# Changing the side chains of a terminase minibinder

A glutamine sits at the heart of this site on a Terrabacteria group terminase, offering hydrogen bonds amid helical surfaces rich in alanine and proline. An 87-residue minibinder meets it with three helices.

Target sequence: MTPTPPTHLPDDVATIWQEVIDTYGDDSIAGPALDAYCSQVAVERAATRAIQSDGLIVEGPKGEPIPHPALELQRRAQDEIRKWGNQFQPRRRR

Starting binder: MYEEIYKAIKKVRKIKGKEARKEFVDFFEEWAESQREFREAMRRNDDDDDDDDDDDDDDEEEIEEKARKNTAISSKFAKLIEKYFGN

Backbone model:
Amino acid sequence: MTPTPPTHLPDDVATIWQEVIDTYGDDSIAGPALDAYCSQVAVERAATRAIQSDGLIVEGPKGEPIPHPALELQRRAQDEIRKWGNQFQPRRRR
Amino acid sequence: MYEEIYKAIKKVRKIKGKEARKEFVDFFEEWAESQREFREAMRRNDDDDDDDDDDDDDDEEEIEEKARKNTAISSKFAKLIEKYFGN
Repeated sequence: MTPTPPTHLPDDVATIWQEVIDTYGDDSIAGPALDAYCSQVAVERAATRAIQSDGLIVEGPKGEPIPHPALELQRRAQDEIRKWGNQFQPRRRR
Repeated sequence: MYEEIYKAIKKVRKIKGKEARKEFVDFFEEWAESQREFREAMRRNDDDDDDDDDDDDDDEEEIEEKARKNTAISSKFAKLIEKYFGN
């Protein structure tokens, strides 16, 4: 029960794809929508790593403190993940 | 609220060159648009799918196309974020 990720996905997205299949479901959820979901997770993780590396507040061009630009990217990606999460969590049983 | 993200990208001086900043803004806009297109394709299908007797095959192909577009743009954008904001 270990289907392979689509070959068009980059390694980071393919890793997330495989984690979702392994953790939450069988391959019945596979398809372009799952690919898109996993790519949003990849964006969220890249933004999170940038923030963890640089901190929430970074230095602007005049030396002023500004929020990390990846915070908005993270927020948007998290909104997409939250919107689609119920469709890709097959272990949602009461 | 593209202006807030644009101002933040301009402030990241570690991304050298005007071309790199412009490239990042262009990718963000494409990514946001592809998210919106995918979201709208999915929302239309959800709103009308209760007992819709219409032909569903065209709607599913559009959702798949928008999903593939969103996947391609998002995958590249994730790499761009890591390249410009990571180490």

All structures and binding effects described here are computed, not measured. Each mutant changes the binder and is compared with the template, the best design so far.

## Y to R at position 2, F to S at position 28

With R2 and S28, the binder is predicted to bind far more weakly. In the template, F28 rests against target L73 and R76, while Y2 grazes R76. Losing the F28 ring may loosen this patch, but the mutant has no reliable pose, and neither change is tested alone.

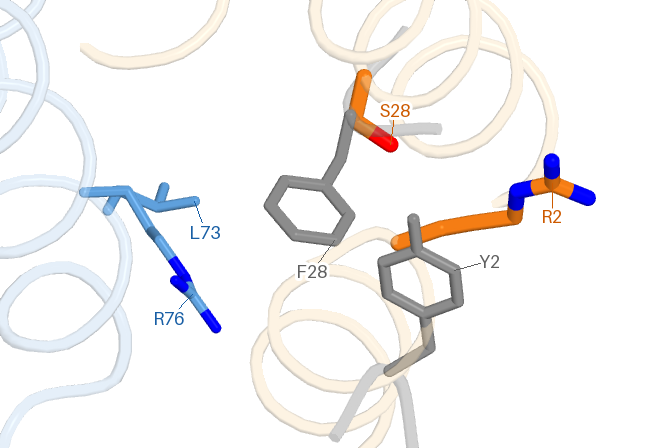
Changes to R2 and S28 near target L73 and R76, with old side chains gray, new ones orange and target residues blue. Only one of the repeated predictions is pictured each time, with dashes for its possible hydrogen bonds; some don't hold up in repeat predictions, and the text doesn't count them.

## K to M at position 11, T to L at position 71

The predicted effect is strongly negative. Binder K11 touches target P61 and I66, while T71 meets target D35 and hydrogen-bonds to the A36 backbone. Leucine adds bulk and lacks a hydroxyl, a possible cause, though the mutant cannot be placed confidently.

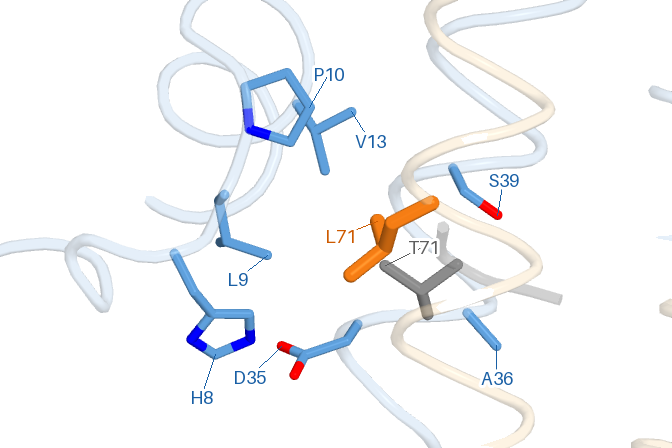
The change to L71 among target H8, L9, P10, D35, A36 and S39.

## F to L at position 38

This mutant is predicted to bind more tightly and becomes the template. F38 touches target A33, A36 and W84, whereas L38 keeps only W84. Elsewhere, binder I63 reaches target P32, and T71 gains a hydrogen bond to target S39. The smaller side chain may let the third helix settle differently.

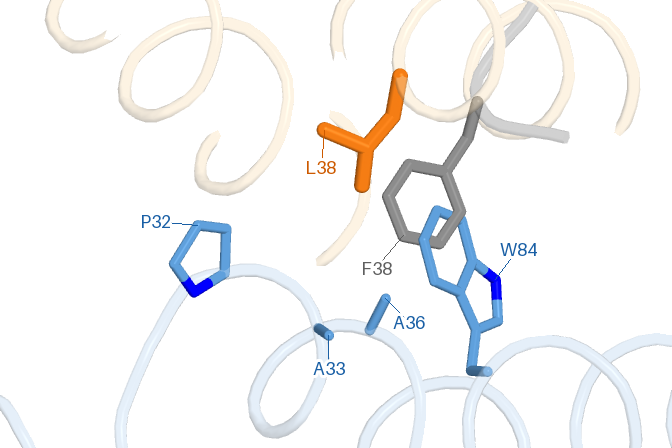
The change to L38 beside target P32, A33, A36 and W84.

## K to R at position 11, D to N at position 51

The predicted effect is positive, and both changes are kept. Where K11 touches target P61, R11 lies along target I66 and P67 and hydrogen-bonds to the P67 backbone. Arginine's reach and extra donors plausibly help. Position 51 has no lasting target contact, but its contribution is not separated.

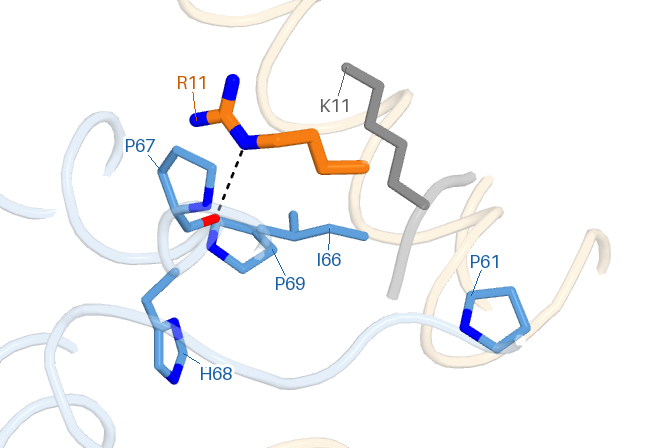
The change to R11 near target P61, I66 and P67.

## W to Y at position 31, R to K at position 39, I to Y at position 81

Much weaker binding is predicted. Binder W31 hydrogen-bonds to target Q40, R39 forms a salt bridge with target E80, and I81 fits against target A46, A47 and L73. Without a trustworthy mutant pose, any of the three changes could be responsible.

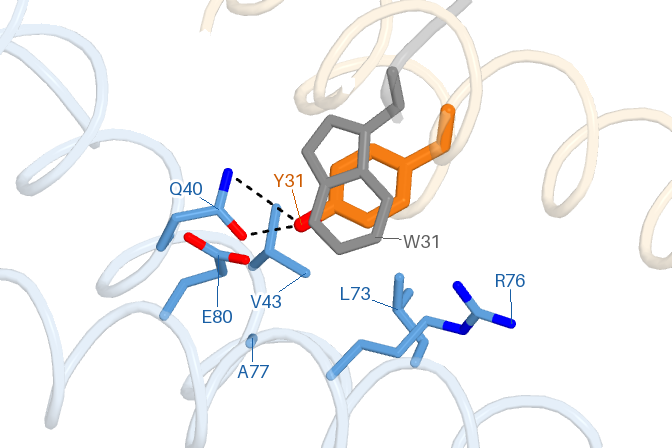
The change to Y31 near target Q40, V43, R76 and E80.

## A to S at position 67

This change has a negative predicted effect. Both side chains touch target P32, whose nonpolar ring may suit a methyl better than a hydroxyl. Farther away, binder E4 and A8 lose their packing against target E72, and new salt bridges to target E59 and E64 apparently do not compensate.

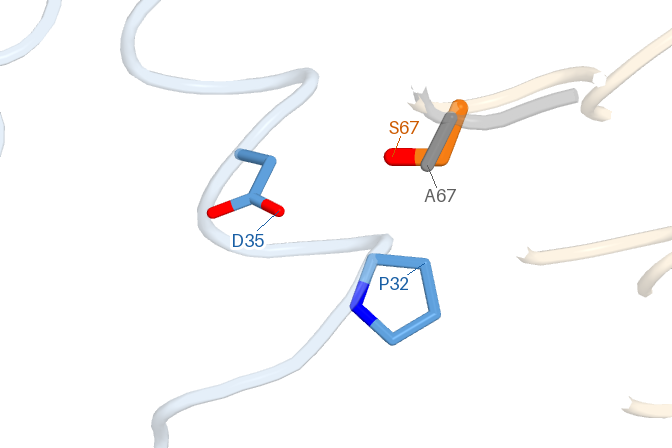
The change to S67 beside target P32 and D35.

## M to Q at position 42, F to L at position 85

The mutant is predicted to bind more weakly. Binder Q42 keeps target W84 and hydrogen-bonds to Q87, but gives up methionine's contacts with target P32 and A33. Binder position 85 trades target H68 and P69 for A70. Reduced nonpolar packing at either site could explain the loss.

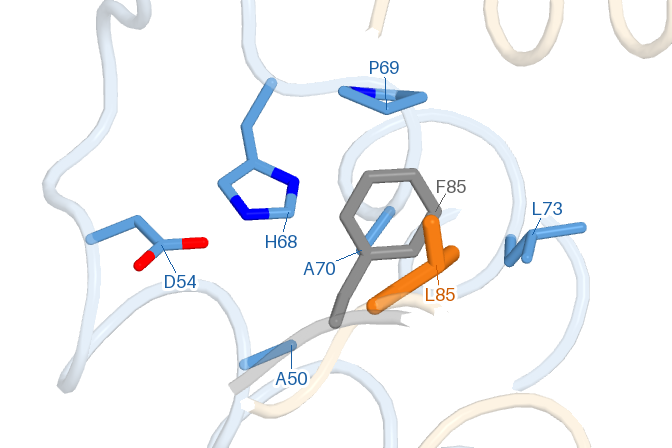
The change to L85 near target H68, P69 and A70.

## Y to M at position 6, W to Y at position 31

Together these have a strongly negative predicted effect, leaving no dependable pose. Binder Y6 has no consistent target contact, so suspicion falls on replacing W31, which nestles against target Q40, V43, R76, A77 and E80.

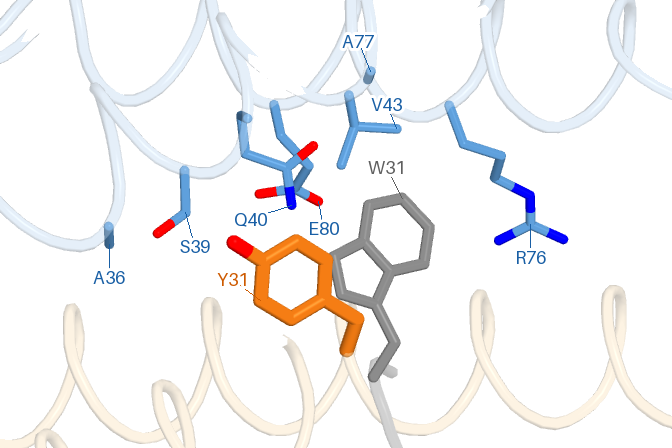
The change to Y31 among target Q40, V43, R76, A77 and E80.

## I to L at position 15, D to E at position 49

Tighter binding is predicted, and the template takes both changes. L15 touches target V58, I66 and P69 just as isoleucine does, and position 49 makes no steady contact either way. The contacts do not explain the gain.

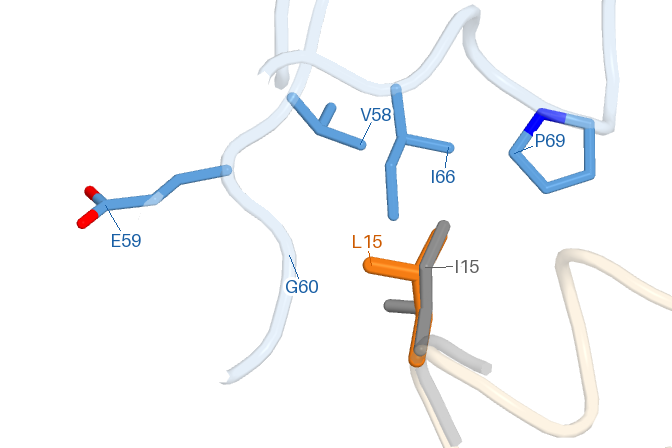
The change to L15 beside target V58, I66 and P69.

## K to D at position 14, R to S at position 39, I to A at position 63

This mutant is predicted to bind far more weakly. Salt bridges from K14 to target E64 and from R39 to target E80 disappear. Instead, D14 touches target P61 and S39 hydrogen-bonds to target K83, while A63 retains target P32. Lost charge pairing is a likely contributor.

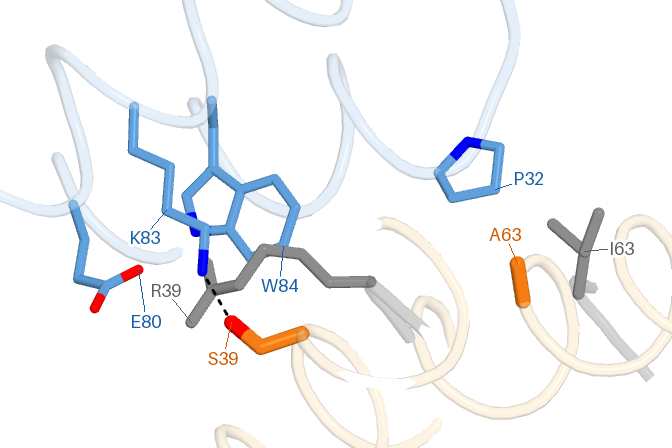
Changes to S39 and A63 near target P32, E80, K83 and W84.

## W to Y at position 31

Alone, this change has a strongly negative predicted effect, and no confident complex emerges. Tryptophan donates a hydrogen bond to target Q40 while covering V43, R76 and A77. Tyrosine, with a smaller ring and a differently placed donor, probably cannot do both. This could also account for the earlier Y31 mutants.

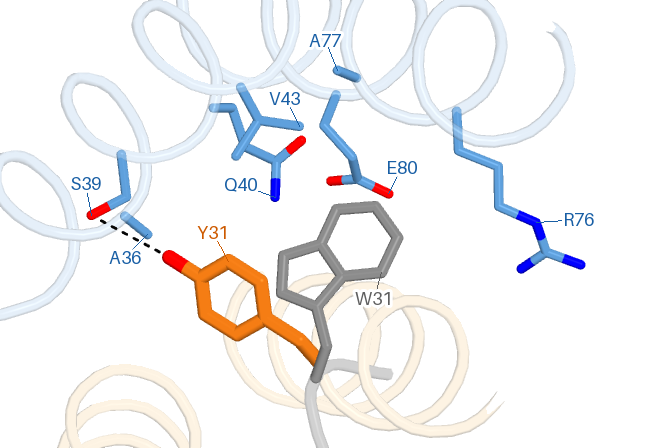
The change to Y31 facing target Q40, V43, R76 and A77.

## K to D at position 14, A to N at position 32, N to L at position 45

Predicted binding is much weaker, and the binder adopts another pose. Position 14 loses target E64 and I66, N32 newly meets target Q40 and E80, and position 45 still lacks a steady partner. An added hydrogen bond to Q40 evidently does not guarantee a gain.

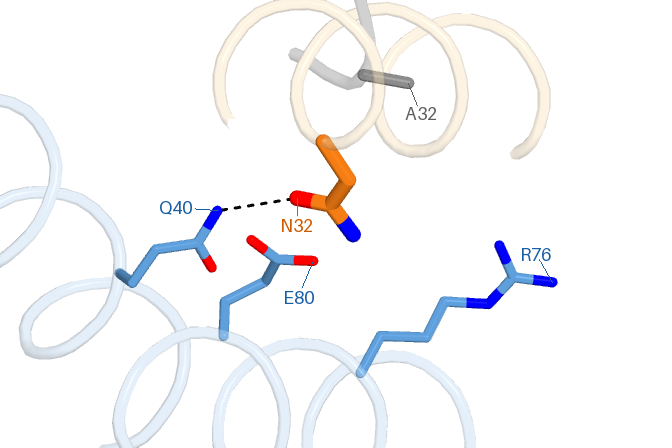
The change to N32 near target Q40, R76 and E80.

## W to Y at position 31, A to S at position 67, R to E at position 68

The predicted effect is large and negative, with the pose unresolved. Y31 and S67 are each unfavorable alone, so this says little about reversing the charge of binder R68, which touches target H8.

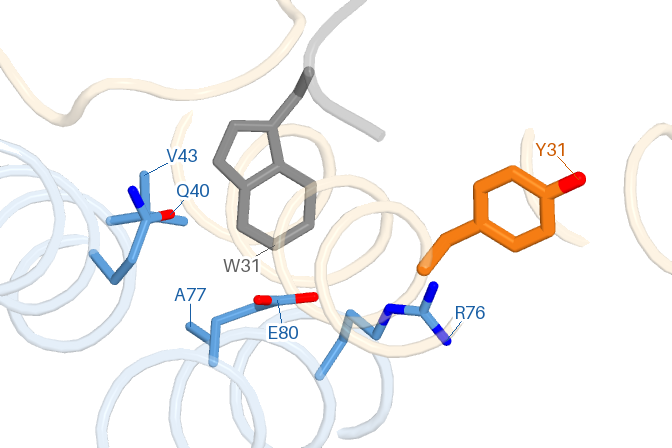
The change to Y31, laid onto the template's pose, near target Q40, V43 and R76.

## A to S at position 67, G to V at position 86, N to Q at position 87

This combination is predicted to bind more weakly. The G86 backbone hydrogen-bonds to target S53 and D54, whereas V86 leans on target R49 and A50. Binder S67 and Q87 only brush the target. Glycine's flexibility may permit those bonds, although S67 could explain the loss by itself.

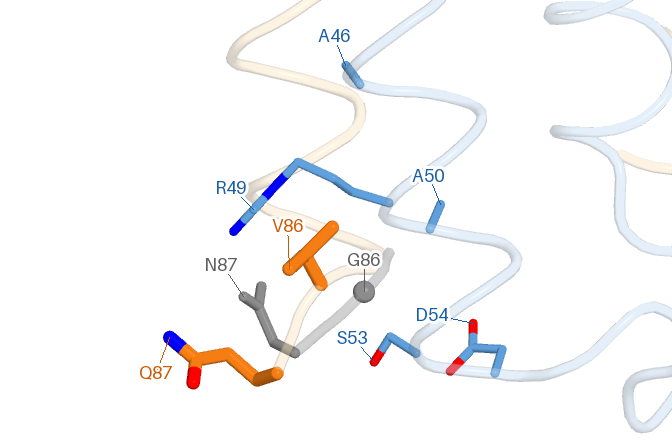
Changes to V86 and Q87 near target R49, A50, S53 and D54.

## I to E at position 5, R to K at position 68, T to S at position 71

The predicted effect is positive, so all three enter the template. E5 exchanges isoleucine's packing against target E72 and L73 for a salt bridge with target R76, despite the like charge of E72 nearby. K68 keeps target H8, and S71 trades contact with target L9 and P10 for a hydrogen bond to S39. The new polar pairings may share the credit.

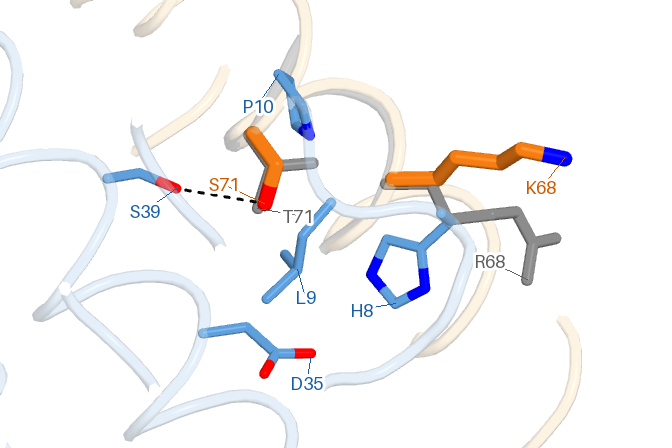
Changes to K68 and S71 near target H8, L9, P10 and S39.

## L to V at position 15, Q to N at position 35, S to T at position 71

Weaker binding is predicted. The shorter V15 only skims target V58, I66 and P69. N35 preserves hydrogen bonds to target Q40 and W84, and T71 keeps the one to target S39. Poorer packing at position 15 may matter, as may the loss of binder G86's bonds to target S53 and D54.

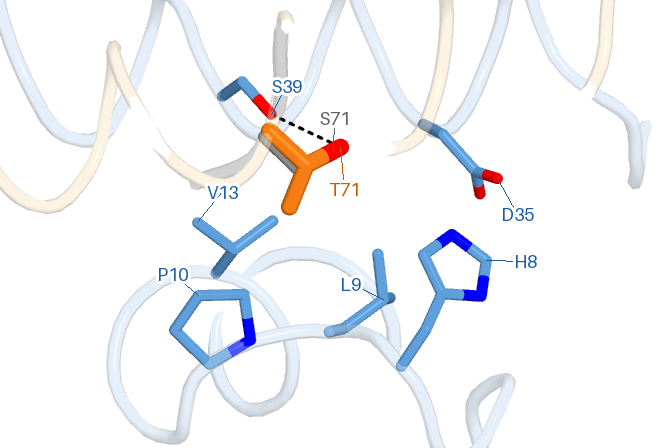
The change to T71 near target L9, P10, V13 and S39.

## What this target wants from a binder

The best design carries E5, R11, L15, L38, E49, N51, K68 and S71. It has a confidently modelled interface and is predicted to bind far more tightly than the starting binder.

Final binder: MYEEEYKAIKRVRKLKGKEARKEFVDFFEEWAESQRELREAMRRNDDDEDNDDDDDDDDEEEIEEKAKKNSAISSKFAKLIEKYFGN

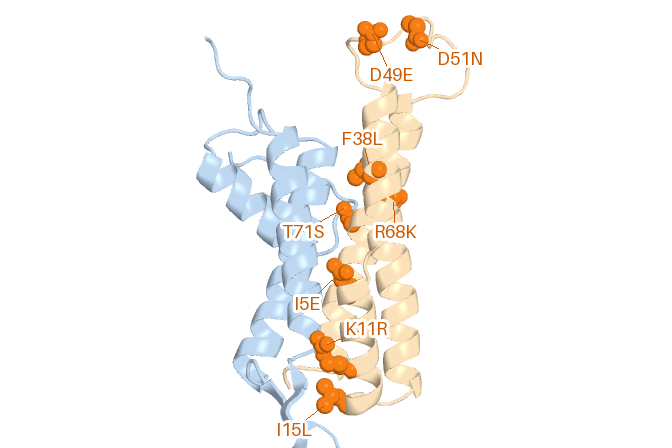
The final complex, with the target pale blue, the binder pale orange and side chains differing from the start as orange spheres.

The predictions most clearly favor tryptophan at binder position 31, which joins Q35 and N70 in hydrogen bonding to target Q40. They also prefer leucine over phenylalanine at 38, against target W84, and alanine over serine at 67, against target P32.

Evidence from combined changes is less certain. It favors substantial nonpolar side chains at binder positions 15, 28, 42 and 85, arginine at 11, a small hydroxyl at 71 and glycine at 86. It also supports an acid at 5 facing target R76 and a base at 39 facing target E80.

Above all, the predictions argue against tyrosine at 31. More tentatively, they discourage aspartate at 14, a bulky residue at 71, and trading established packing for a new hydrogen bond.